# Mutating a nanobody against a DUF6129 protein

The target is a DUF6129 domain-containing protein from Alphaproteobacteria. The site the nanobody faces consists mostly of loops.

Target sequence: MSDAAAFDLHRVDTPLIDDPLIDAVMARITADGVGEGAVMGLRKAWPDIHFTYCLDDDIWALEPYREARGFNIYLVTGRYHCLSFTGDIGDATGLVIASLDDGGGA

Starting nanobody: QVQLQESGGGLVQAGGSLRLSCAASGSTSSINIMGWYRQAPGKEREFVAAILSDGTTNYADSVKGRFTISRDNAKNTVYLQMNSLKPEDTAVYYCAVSAGLQLGPGYWGQGTQVTVSS

This is the structural model for those sequences.
């Protein structure tokens, strides 16, 4: 149906995630503790952003976008049909919160 | 379901070059990460290099500056250009891929032997 010939694609590709948002996400995880409960809170606070929780040891071949005490952050995008990892924050639509093992969790 | 076909291995003198290829077939539309591992005799399998569909790359320290990973998304094929080869690079090289948010390699090739003689 509708066809917006010649419209400027950068205007419809406004980033959902920027570094200040990731700072806020990290601060909340630090305050709440790394785990599914914190991630459920993230989904409520930022309902338009995809959040996935996993163990960092399950991720292969990627360097984290951010490192923190107890967890790493990776970028994902769903802009091109399916969710996938990305190295480009300008395309990111979600974050993976990857837990690092600590002495308390065994 | 994804099948991987590796090629390009062989015997080469130290200082030489080889180019490995790995073509993916089957349910390939969701493949995001393609990469290479290697395993030398008596050693554990180790990461070599990987490339995301957006072109982001990562290399093991031992190969940086000597190896280059690339991919042709239209052919679902990943390449590993190996330059300045050393006897220490002798190993079976395995292609590995994962799809979507699959966290580890979901599919492995059969491996291709690379032997670097001094």
């Amino acid at each position: 149906m509708s066809d917006a010939a010649a419209f400027d694609l950068h205007r419809v590709d406004t980033p959902l995630i920027d570094d200040p948002l990731i700072d806020a996400v990290m601060a909340r995880i630090t305050a709440d503790g790394v785990g599914e409960g914190a991630v459920m809170g993230l989904r409520k606070a930022w309902p338009d952003i995809h959040f996935t929780y996993c163990l960092d040891d399950d991720i292969w071949a990627l360097e984290p976008y951010r490192e923190a005490r107890g967890f790493n952050i990776y970028l994902v995008t769903g802009r091109y049909h399916c969710l996938s990892f990305t190295g480009d924050i300008g395309d990111a639509t979600g974050l993976v919160i990857a837990s690092l093992d600590d002495g308390g969790g065994a | 379901q994804v099948q991987l076909q590796e090629s390009g291995g062989g015997l080469v003198q130290a200082g030489g070059s080889l180019r490995l290829s790995c073509a993916a077939s089957g349910s390939t539309s969701s493949i995001n990460i393609m990469g290479w591992y290697r395993q030398a005799p008596g050693k554990e399998r180790e990461f070599v290099a990987a490339i995301l569909s957006d072109g982001t790359t990562n290399y093991a320290d031992s190969v940086k500056g000597r190896f280059t990973i690339s991919r042709d998304n239209a052919k679902n094929t990943v390449y590993l250009q190996m330059n300045s080869l050393k006897p220490e690079d002798t190993a079976v090289y395995y292609c590995a891929v994962s799809a979507g948010l699959q966290l580890g390699p979901g599919y492995w090739g059969q491996g291709t032997q690379v032997t670097v003689s001094s």

Numbering runs sequentially along each chain and follows no antibody scheme. At the start, the binder's Ile33, Tyr37, Ala96, Ser98 and Pro105 surround target Trp60, and all three binding loops (CDR1, CDR2 and CDR3) reach the target stretch from Leu83 to Gly87. Every structure and every effect on binding here is computed, not measured.

## Ser29→Phe + Ile33→Val

Problem: How does the starting design respond to Ser29→Phe + Ile33→Val in CDR1?

Solution: Predicted affinity rises, and this becomes the working design. Ser29 had no steady partner, whereas Phe29 rests against target Cys82. The shorter Val33 keeps target Trp60 but lets go of Leu62. Binder Asn32 moves its hydrogen bond from the backbone of target Phe85 to that of Leu83, which binder Gly100 now also bonds. Neither mutation can be credited alone.

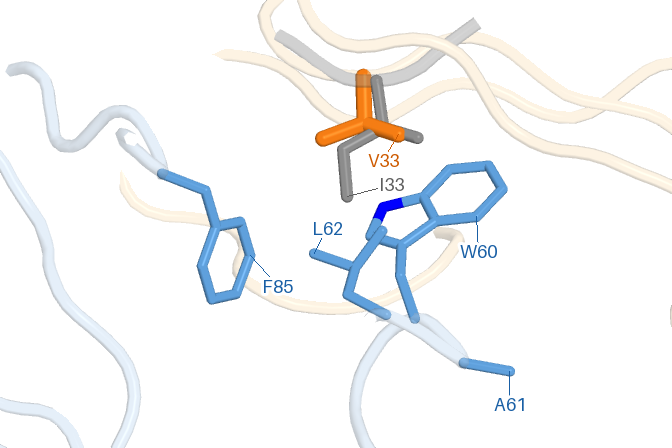
Ile33→Val is shown with the old side chain in gray, the new one in orange, and target Trp60, Ala61, Leu62 and Phe85 in blue. Only one of the repeated predictions is pictured each time, with dashes for its possible hydrogen bonds; the text follows the consensus of the predictions, so the two can differ.

## Phe29→Ser + Val33→Thr

Problem: What follows from making CDR1 more polar with Phe29→Ser + Val33→Thr?

Solution: The design is a far poorer predicted binder and is dropped. It has no reliable placement on the target. Removing the ring beside target Cys82 and putting a hydroxyl beside Trp60 may both weaken nonpolar packing.

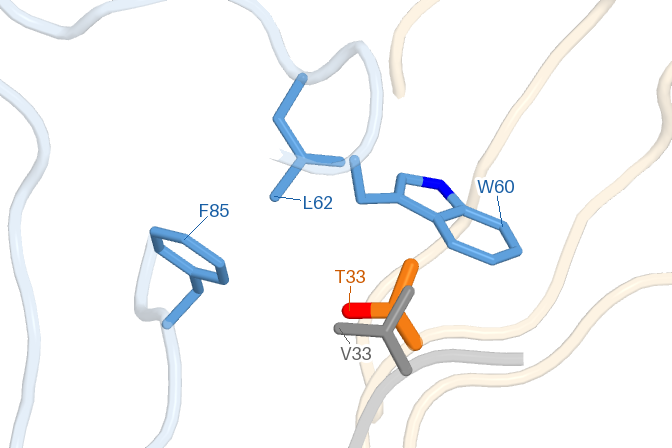
Val33→Thr appears with target Trp60, Leu62 and Phe85.

## Leu52→Ile + Gly104→Tyr

Problem: How does Leu52→Ile + Gly104→Tyr, spanning CDR2 and CDR3, fare?

Solution: The calculation strongly disfavors the pair, so the working design stands. Leu52 lay against target Leu62 and Phe85, while Gly104 only grazed target Asp58, Ile59 and Trp60. The new arrangement is uncertain, but altered branching or a bulky ring could spoil the fit.

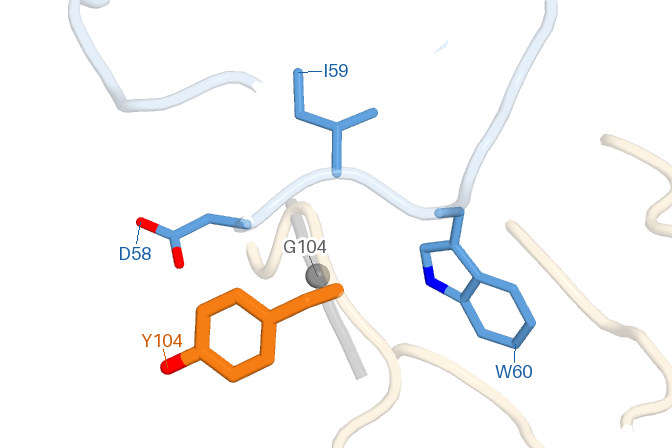
Gly104→Tyr appears with target Asp58, Ile59 and Trp60.

## Gly104→Arg

Problem: What does Gly104→Arg do by itself?

Solution: Predicted affinity falls, and glycine stays. No dependable pose emerges to show why. CDR3 may need glycine's small size or backbone freedom as it passes target Asp58 to Trp60, even though arginine could in principle pair with the aspartate.

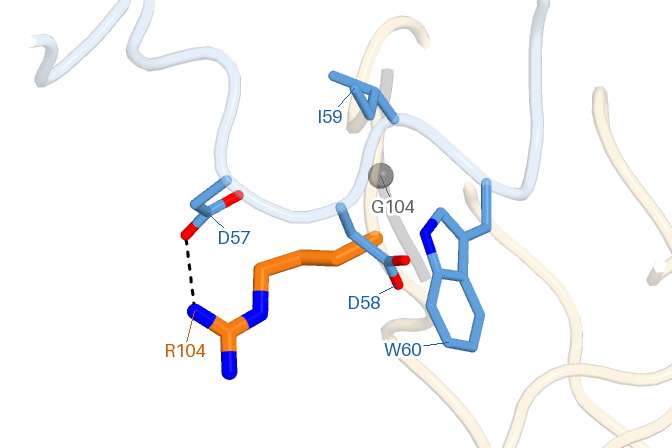
Gly104→Arg is drawn with target Asp57, Asp58, Ile59 and Trp60.

## Val33→Ile + Leu103→Ile

Problem: Val33→Ile + Leu103→Ile puts isoleucine in CDR1 and CDR3. What is the effect?

Solution: The pair is predicted to destabilize the complex and is set aside. Val33 touched target Trp60, and Leu103 sat in a largely nonpolar pocket of target Thr52, Ile59, Leu83, Phe85 and Val96. Isoleucine branches nearer the backbone and may fit that pocket less well, though the new contacts are unresolved.

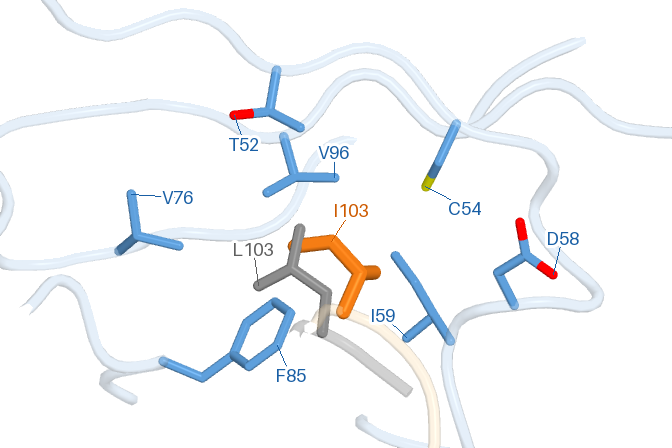
Leu103→Ile is shown with target residues including Thr52, Ile59, Phe85 and Val96.

## Val33→Ile + Ser98→Gln + Leu103→Ile

Problem: How does Val33→Ile + Ser98→Gln + Leu103→Ile compare with the working design?

Solution: It is a poorer predicted binder and is not kept. The binder shifts, with Ile103 lying outside the pocket against target Cys54 and Asp58, and Ile33 meeting target Leu62 and Phe85. Gln98 in CDR3 preserves serine's hydrogen bond to target Trp60, but the bonds to the target's Leu83 backbone disappear. Those losses and the vacated pocket plausibly explain the decline.

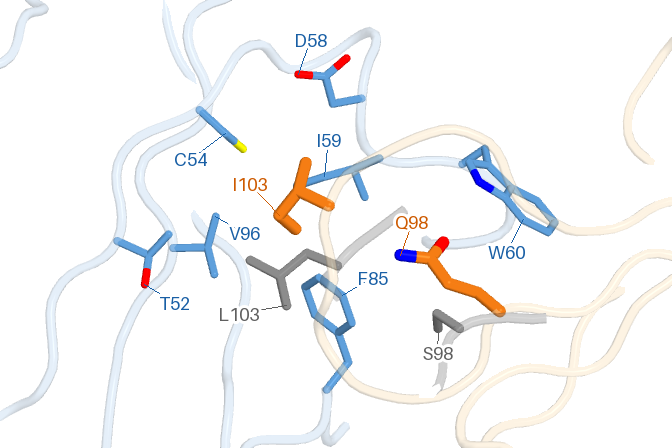
Leu103→Ile and Ser98→Gln appear with target residues including Cys54, Asp58 and Trp60.

## Leu101→Tyr + Gly104→Arg

Problem: What comes of Leu101→Tyr + Gly104→Arg in CDR3?

Solution: Predicted affinity falls sharply, and neither mutation is retained. The binder cannot be placed with confidence. Arg104 alone cost less, which suggests that tyrosine adds a penalty, perhaps by fitting poorly where Leu101 met target His81, Cys82 and Leu83.

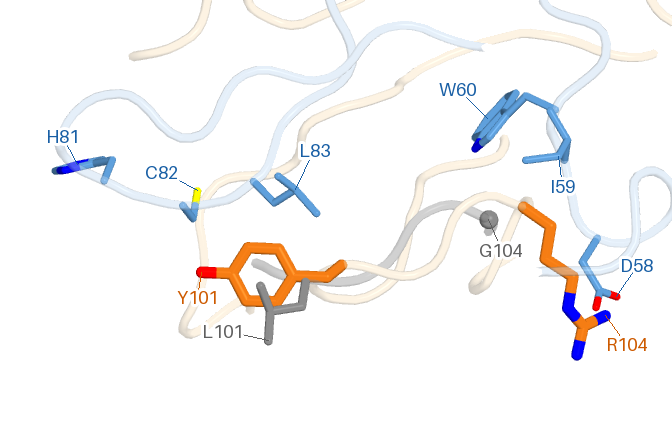
Gly104→Arg and Leu101→Tyr are drawn with target Asp58 to Trp60 and His81 to Leu83.

## Val33→Ile + Ser98→Arg

Problem: Which way does Val33→Ile + Ser98→Arg move the prediction?

Solution: This is a much poorer predicted binder, so the working design holds. Val33 and Ser98 both touched target Trp60, the serine also through a hydrogen bond. A long, charged arginine may crowd that ring, but there is no trustworthy pose to confirm it.

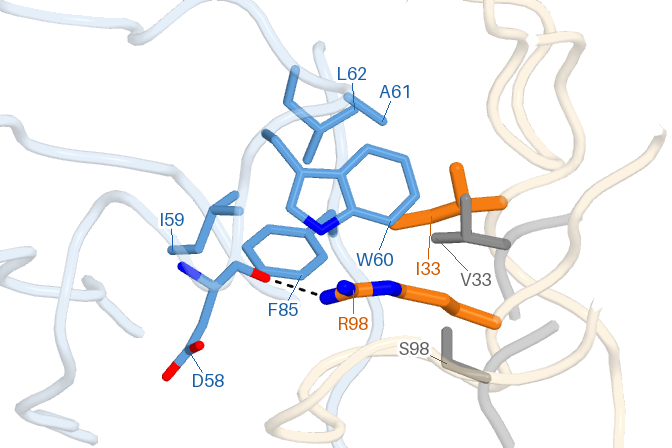
Val33→Ile and Ser98→Arg appear with target residues including Trp60, Leu62 and Phe85.

## Leu103→Phe

Problem: What happens when Leu103→Phe makes this CDR3 position aromatic?

Solution: The calculation disfavors it, and leucine remains. The new contacts are uncertain. Phenylalanine is also hydrophobic, so the pocket around target Ile59, Phe85 and Val96 probably selects for shape as well.

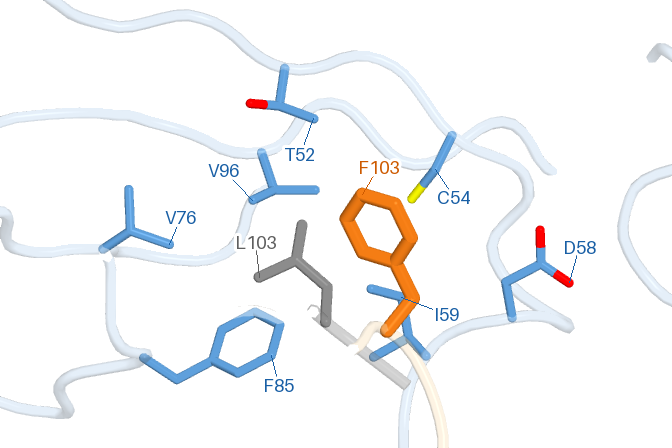
Leu103→Phe is shown with target residues including Ile59, Phe85 and Val96.

## Asn32→Asp

Problem: Asn32→Asp swaps an amide for a carboxylate in CDR1. What results?

Solution: Predicted affinity drops steeply, and the mutation is discarded. Asn32 hydrogen-bonded to target Ser84 and the Leu83 backbone, while the variant finds no clear position. Aspartate has a similar shape, so its charge or the missing hydrogen-bond donor is the likely cause.

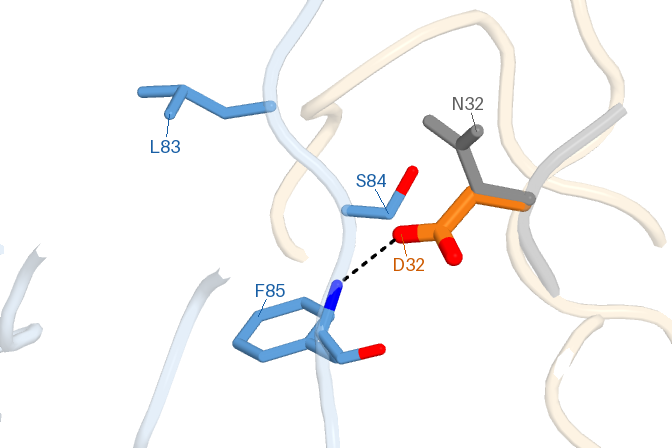
Asn32→Asp appears with target Leu83, Ser84 and Phe85.

## Asn58→His

Problem: How does Asn58→His in CDR2 affect the design?

Solution: It gives a far better predicted binder, which becomes the working design. Asparagine hydrogen-bonded to the backbone of target Ala61. Histidine bonds to that of target Glu63 instead and lies against Leu62 and Glu63, so its ring seems to supply both packing and polar contact. Binder Leu52 and Asp54 also regain target Thr86.

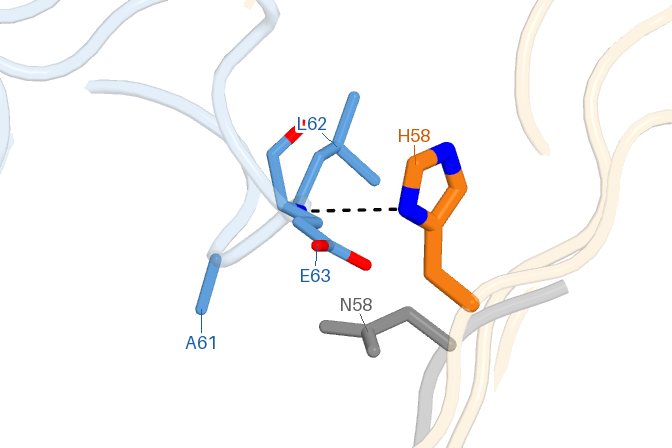
Asn58→His is drawn with target Ala61, Leu62 and Glu63.

## Thr56→Val

Problem: Thr56→Val replaces a CDR2 hydroxyl with a methyl. What does that do?

Solution: It is predicted to destabilize the complex, so threonine stays. Thr56 touched target Gly87, but valine has no steady partner. Binder Asp54 also loses its hydrogen bonds to target Thr86 and Gly87, suggesting that the hydroxyl helps position CDR2.

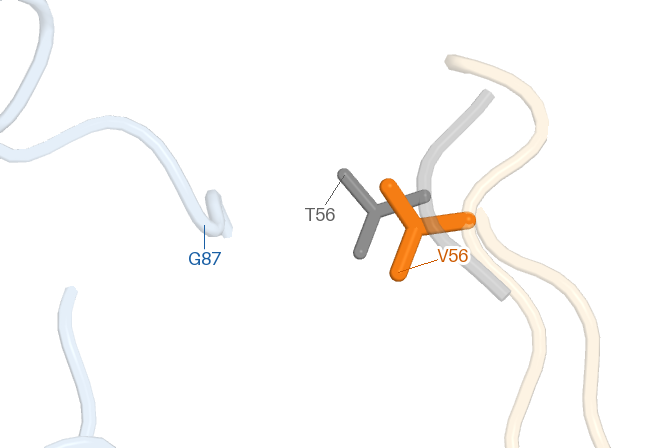
Thr56→Val appears with target Gly87.

## Leu103→Trp + Pro105→Val

Problem: How does the calculation treat Leu103→Trp + Pro105→Val in CDR3?

Solution: The pair is heavily disfavored and left behind. Trp103 keeps leucine's partners and adds target Thr52 and Val76, while Val105 touches target Trp60 as proline did. However, the binder shifts, and its Asn32 and Gly100 lose their hydrogen bonds to the target's Leu83–Ser84 segment. Extra packing apparently does not repay that loss.

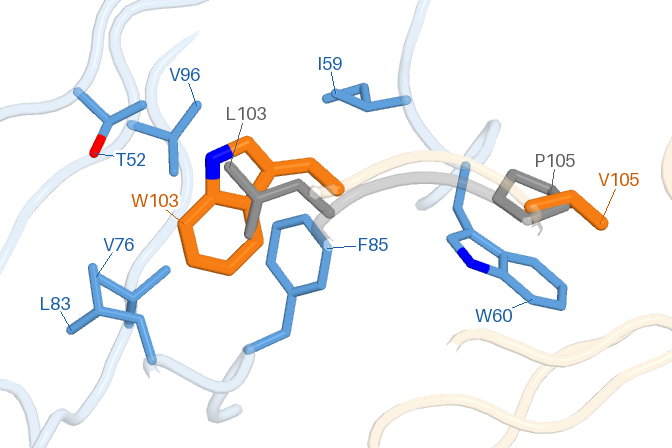
Leu103→Trp and Pro105→Val are shown with target residues including Thr52, Trp60, Val76 and Leu83.

## Leu103→Val

Problem: What about the smaller side chain of Leu103→Val?

Solution: Predicted affinity falls a long way, and leucine is kept. Valine retains target Phe85 and the backbone bond to Trp60, and picks up Cys54, but loses Ile59, Leu83 and Val96. It seems too short for the pocket. Binder Asn32 and Asp54 lose hydrogen bonds as well.

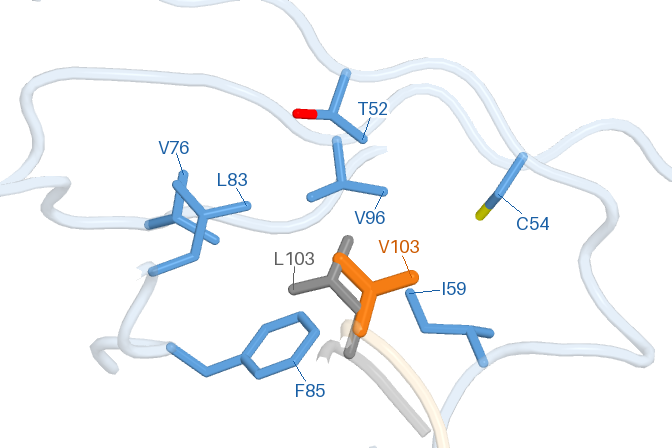
Leu103→Val appears with target residues including Cys54, Ile59, Phe85 and Val96.

## Gly100→Met + Pro105→Ser

Problem: What is the effect of Gly100→Met + Pro105→Ser in CDR3?

Solution: A far poorer predicted binder results, leaving the working design unchanged. Gly100 shared a backbone hydrogen bond with target Leu83, and Pro105 leaned on target Trp60. Added bulk or lost rigidity might reshape the loop, though the variant's placement is unreliable.

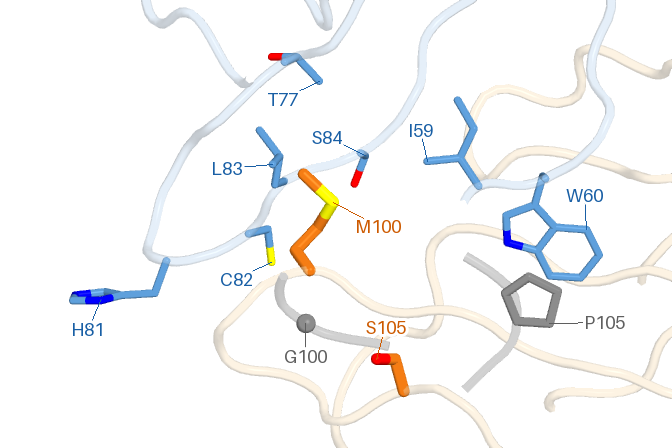
Gly100→Met + Pro105→Ser is laid onto the earlier design's pose, with target residues including Trp60, Cys82 and Leu83.

## His58→Asn + Ser98→Gln + Leu101→Phe

Problem: Where does His58→Asn + Ser98→Gln + Leu101→Phe take the design?

Solution: The set is predicted to destabilize the complex greatly and is rejected. No convincing pose is found. Giving up histidine's contacts with target Leu62 and Glu63 probably contributes, but the larger side chains near target Trp60 and His81 may too.

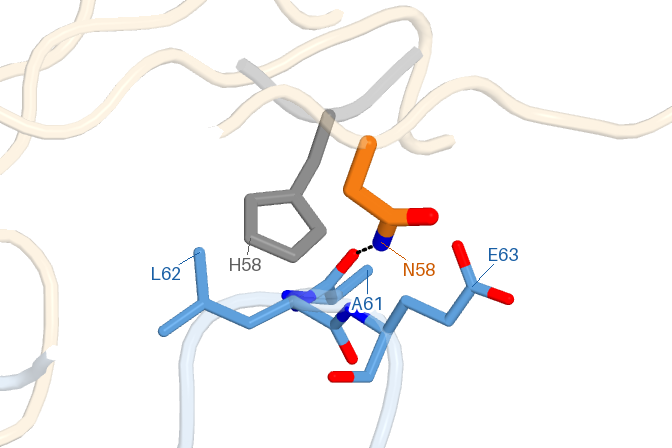
His58→Asn is drawn with target Ala61, Leu62 and Glu63.

## Asn32→Thr + Gly100→Ala + Leu101→Asn

Problem: How does Asn32→Thr + Gly100→Ala + Leu101→Asn, across CDR1 and CDR3, fare?

Solution: Predicted affinity rises, and all three mutations enter the working design. Thr32 still touches target Ser84 but lacks asparagine's hydrogen bonds. Ala100 trades glycine's bond to target Leu83 for packing against Cys82. Where Leu101 simply rested on target His81 and Cys82, Asn101 hydrogen-bonds to the backbones of His81 and Leu83. It may take over the anchoring of this target loop, although no design isolates its effect.

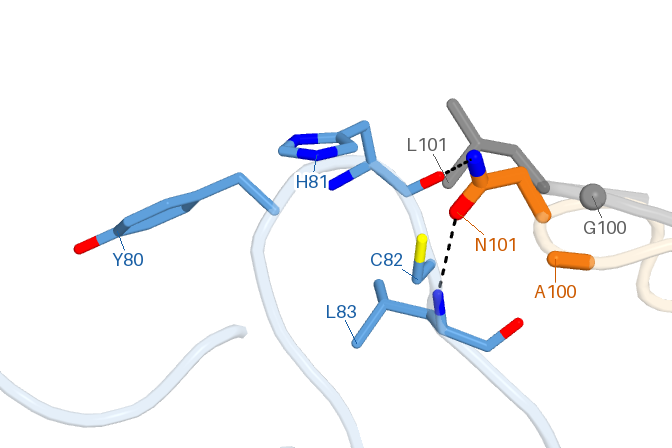
Leu101→Asn and Gly100→Ala appear with target Tyr80, His81, Cys82 and Leu83.

## Val33→Arg

Problem: What does Val33→Arg in CDR1 do?

Solution: The calculation strongly disfavors it, and valine stays. Val33 sat against target Trp60, where a long, charged side chain probably lacks room. The variant's own contacts cannot be established.

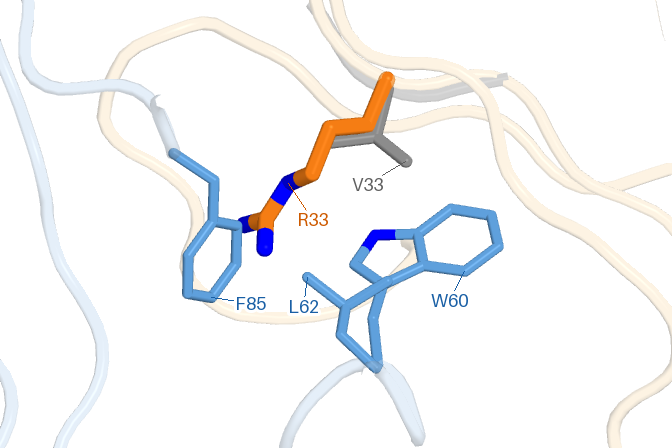
Val33→Arg is laid onto the earlier design's pose, with target Trp60, Leu62 and Phe85.

## What this target wants from a binder

The best design carries Ser29→Phe + Asn32→Thr + Ile33→Val + Asn58→His + Gly100→Ala + Leu101→Asn. It is a far better predicted binder than the start, with a confidently modelled interface.

Final sequence: QVQLQESGGGLVQAGGSLRLSCAASGSTFSITVMGWYRQAPGKEREFVAAILSDGTTHYADSVKGRFTISRDNAKNTVYLQMNSLKPEDTAVYYCAVSAANQLGPGYWGQGTQVTVSS

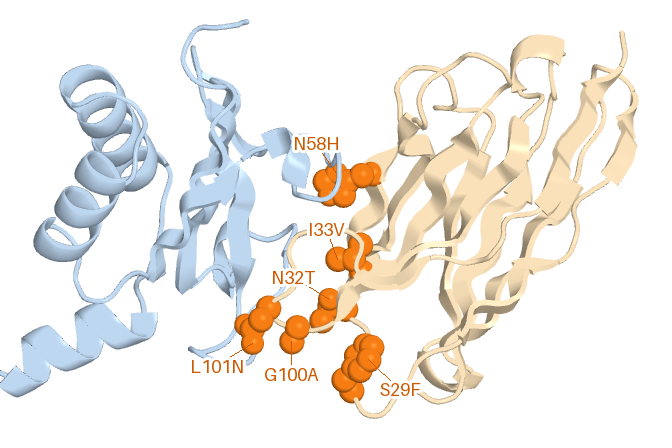
The whole final complex shows the target in pale blue, the binder in pale orange, and side chains that differ from the start as orange spheres.

The predictions favor enclosing target Trp60 with the binder's Tyr37 and its compact Val33, Ala50, Ala96, Ser98 and Pro105. Beside them, binder Leu103 fits against target Ile59, Phe85 and Val96, and every design that replaces it is disfavored.

They also favor polar side chains that reach the target's loop backbones: binder His58 at target Glu63, binder Asn101 at target His81 and Leu83, and binder Asp54, apparently supported by Thr56, at target Gly87. The binder's Lys64 adds a modelled salt bridge to target Glu63.

In the binder, the calculations argue against arginine at 33 or 104, aspartate at 32, valine at 56, and valine or phenylalanine at 103. Long side chains at 98 and aromatic rings at 101 also look unfavorable, though they appear only alongside other mutations.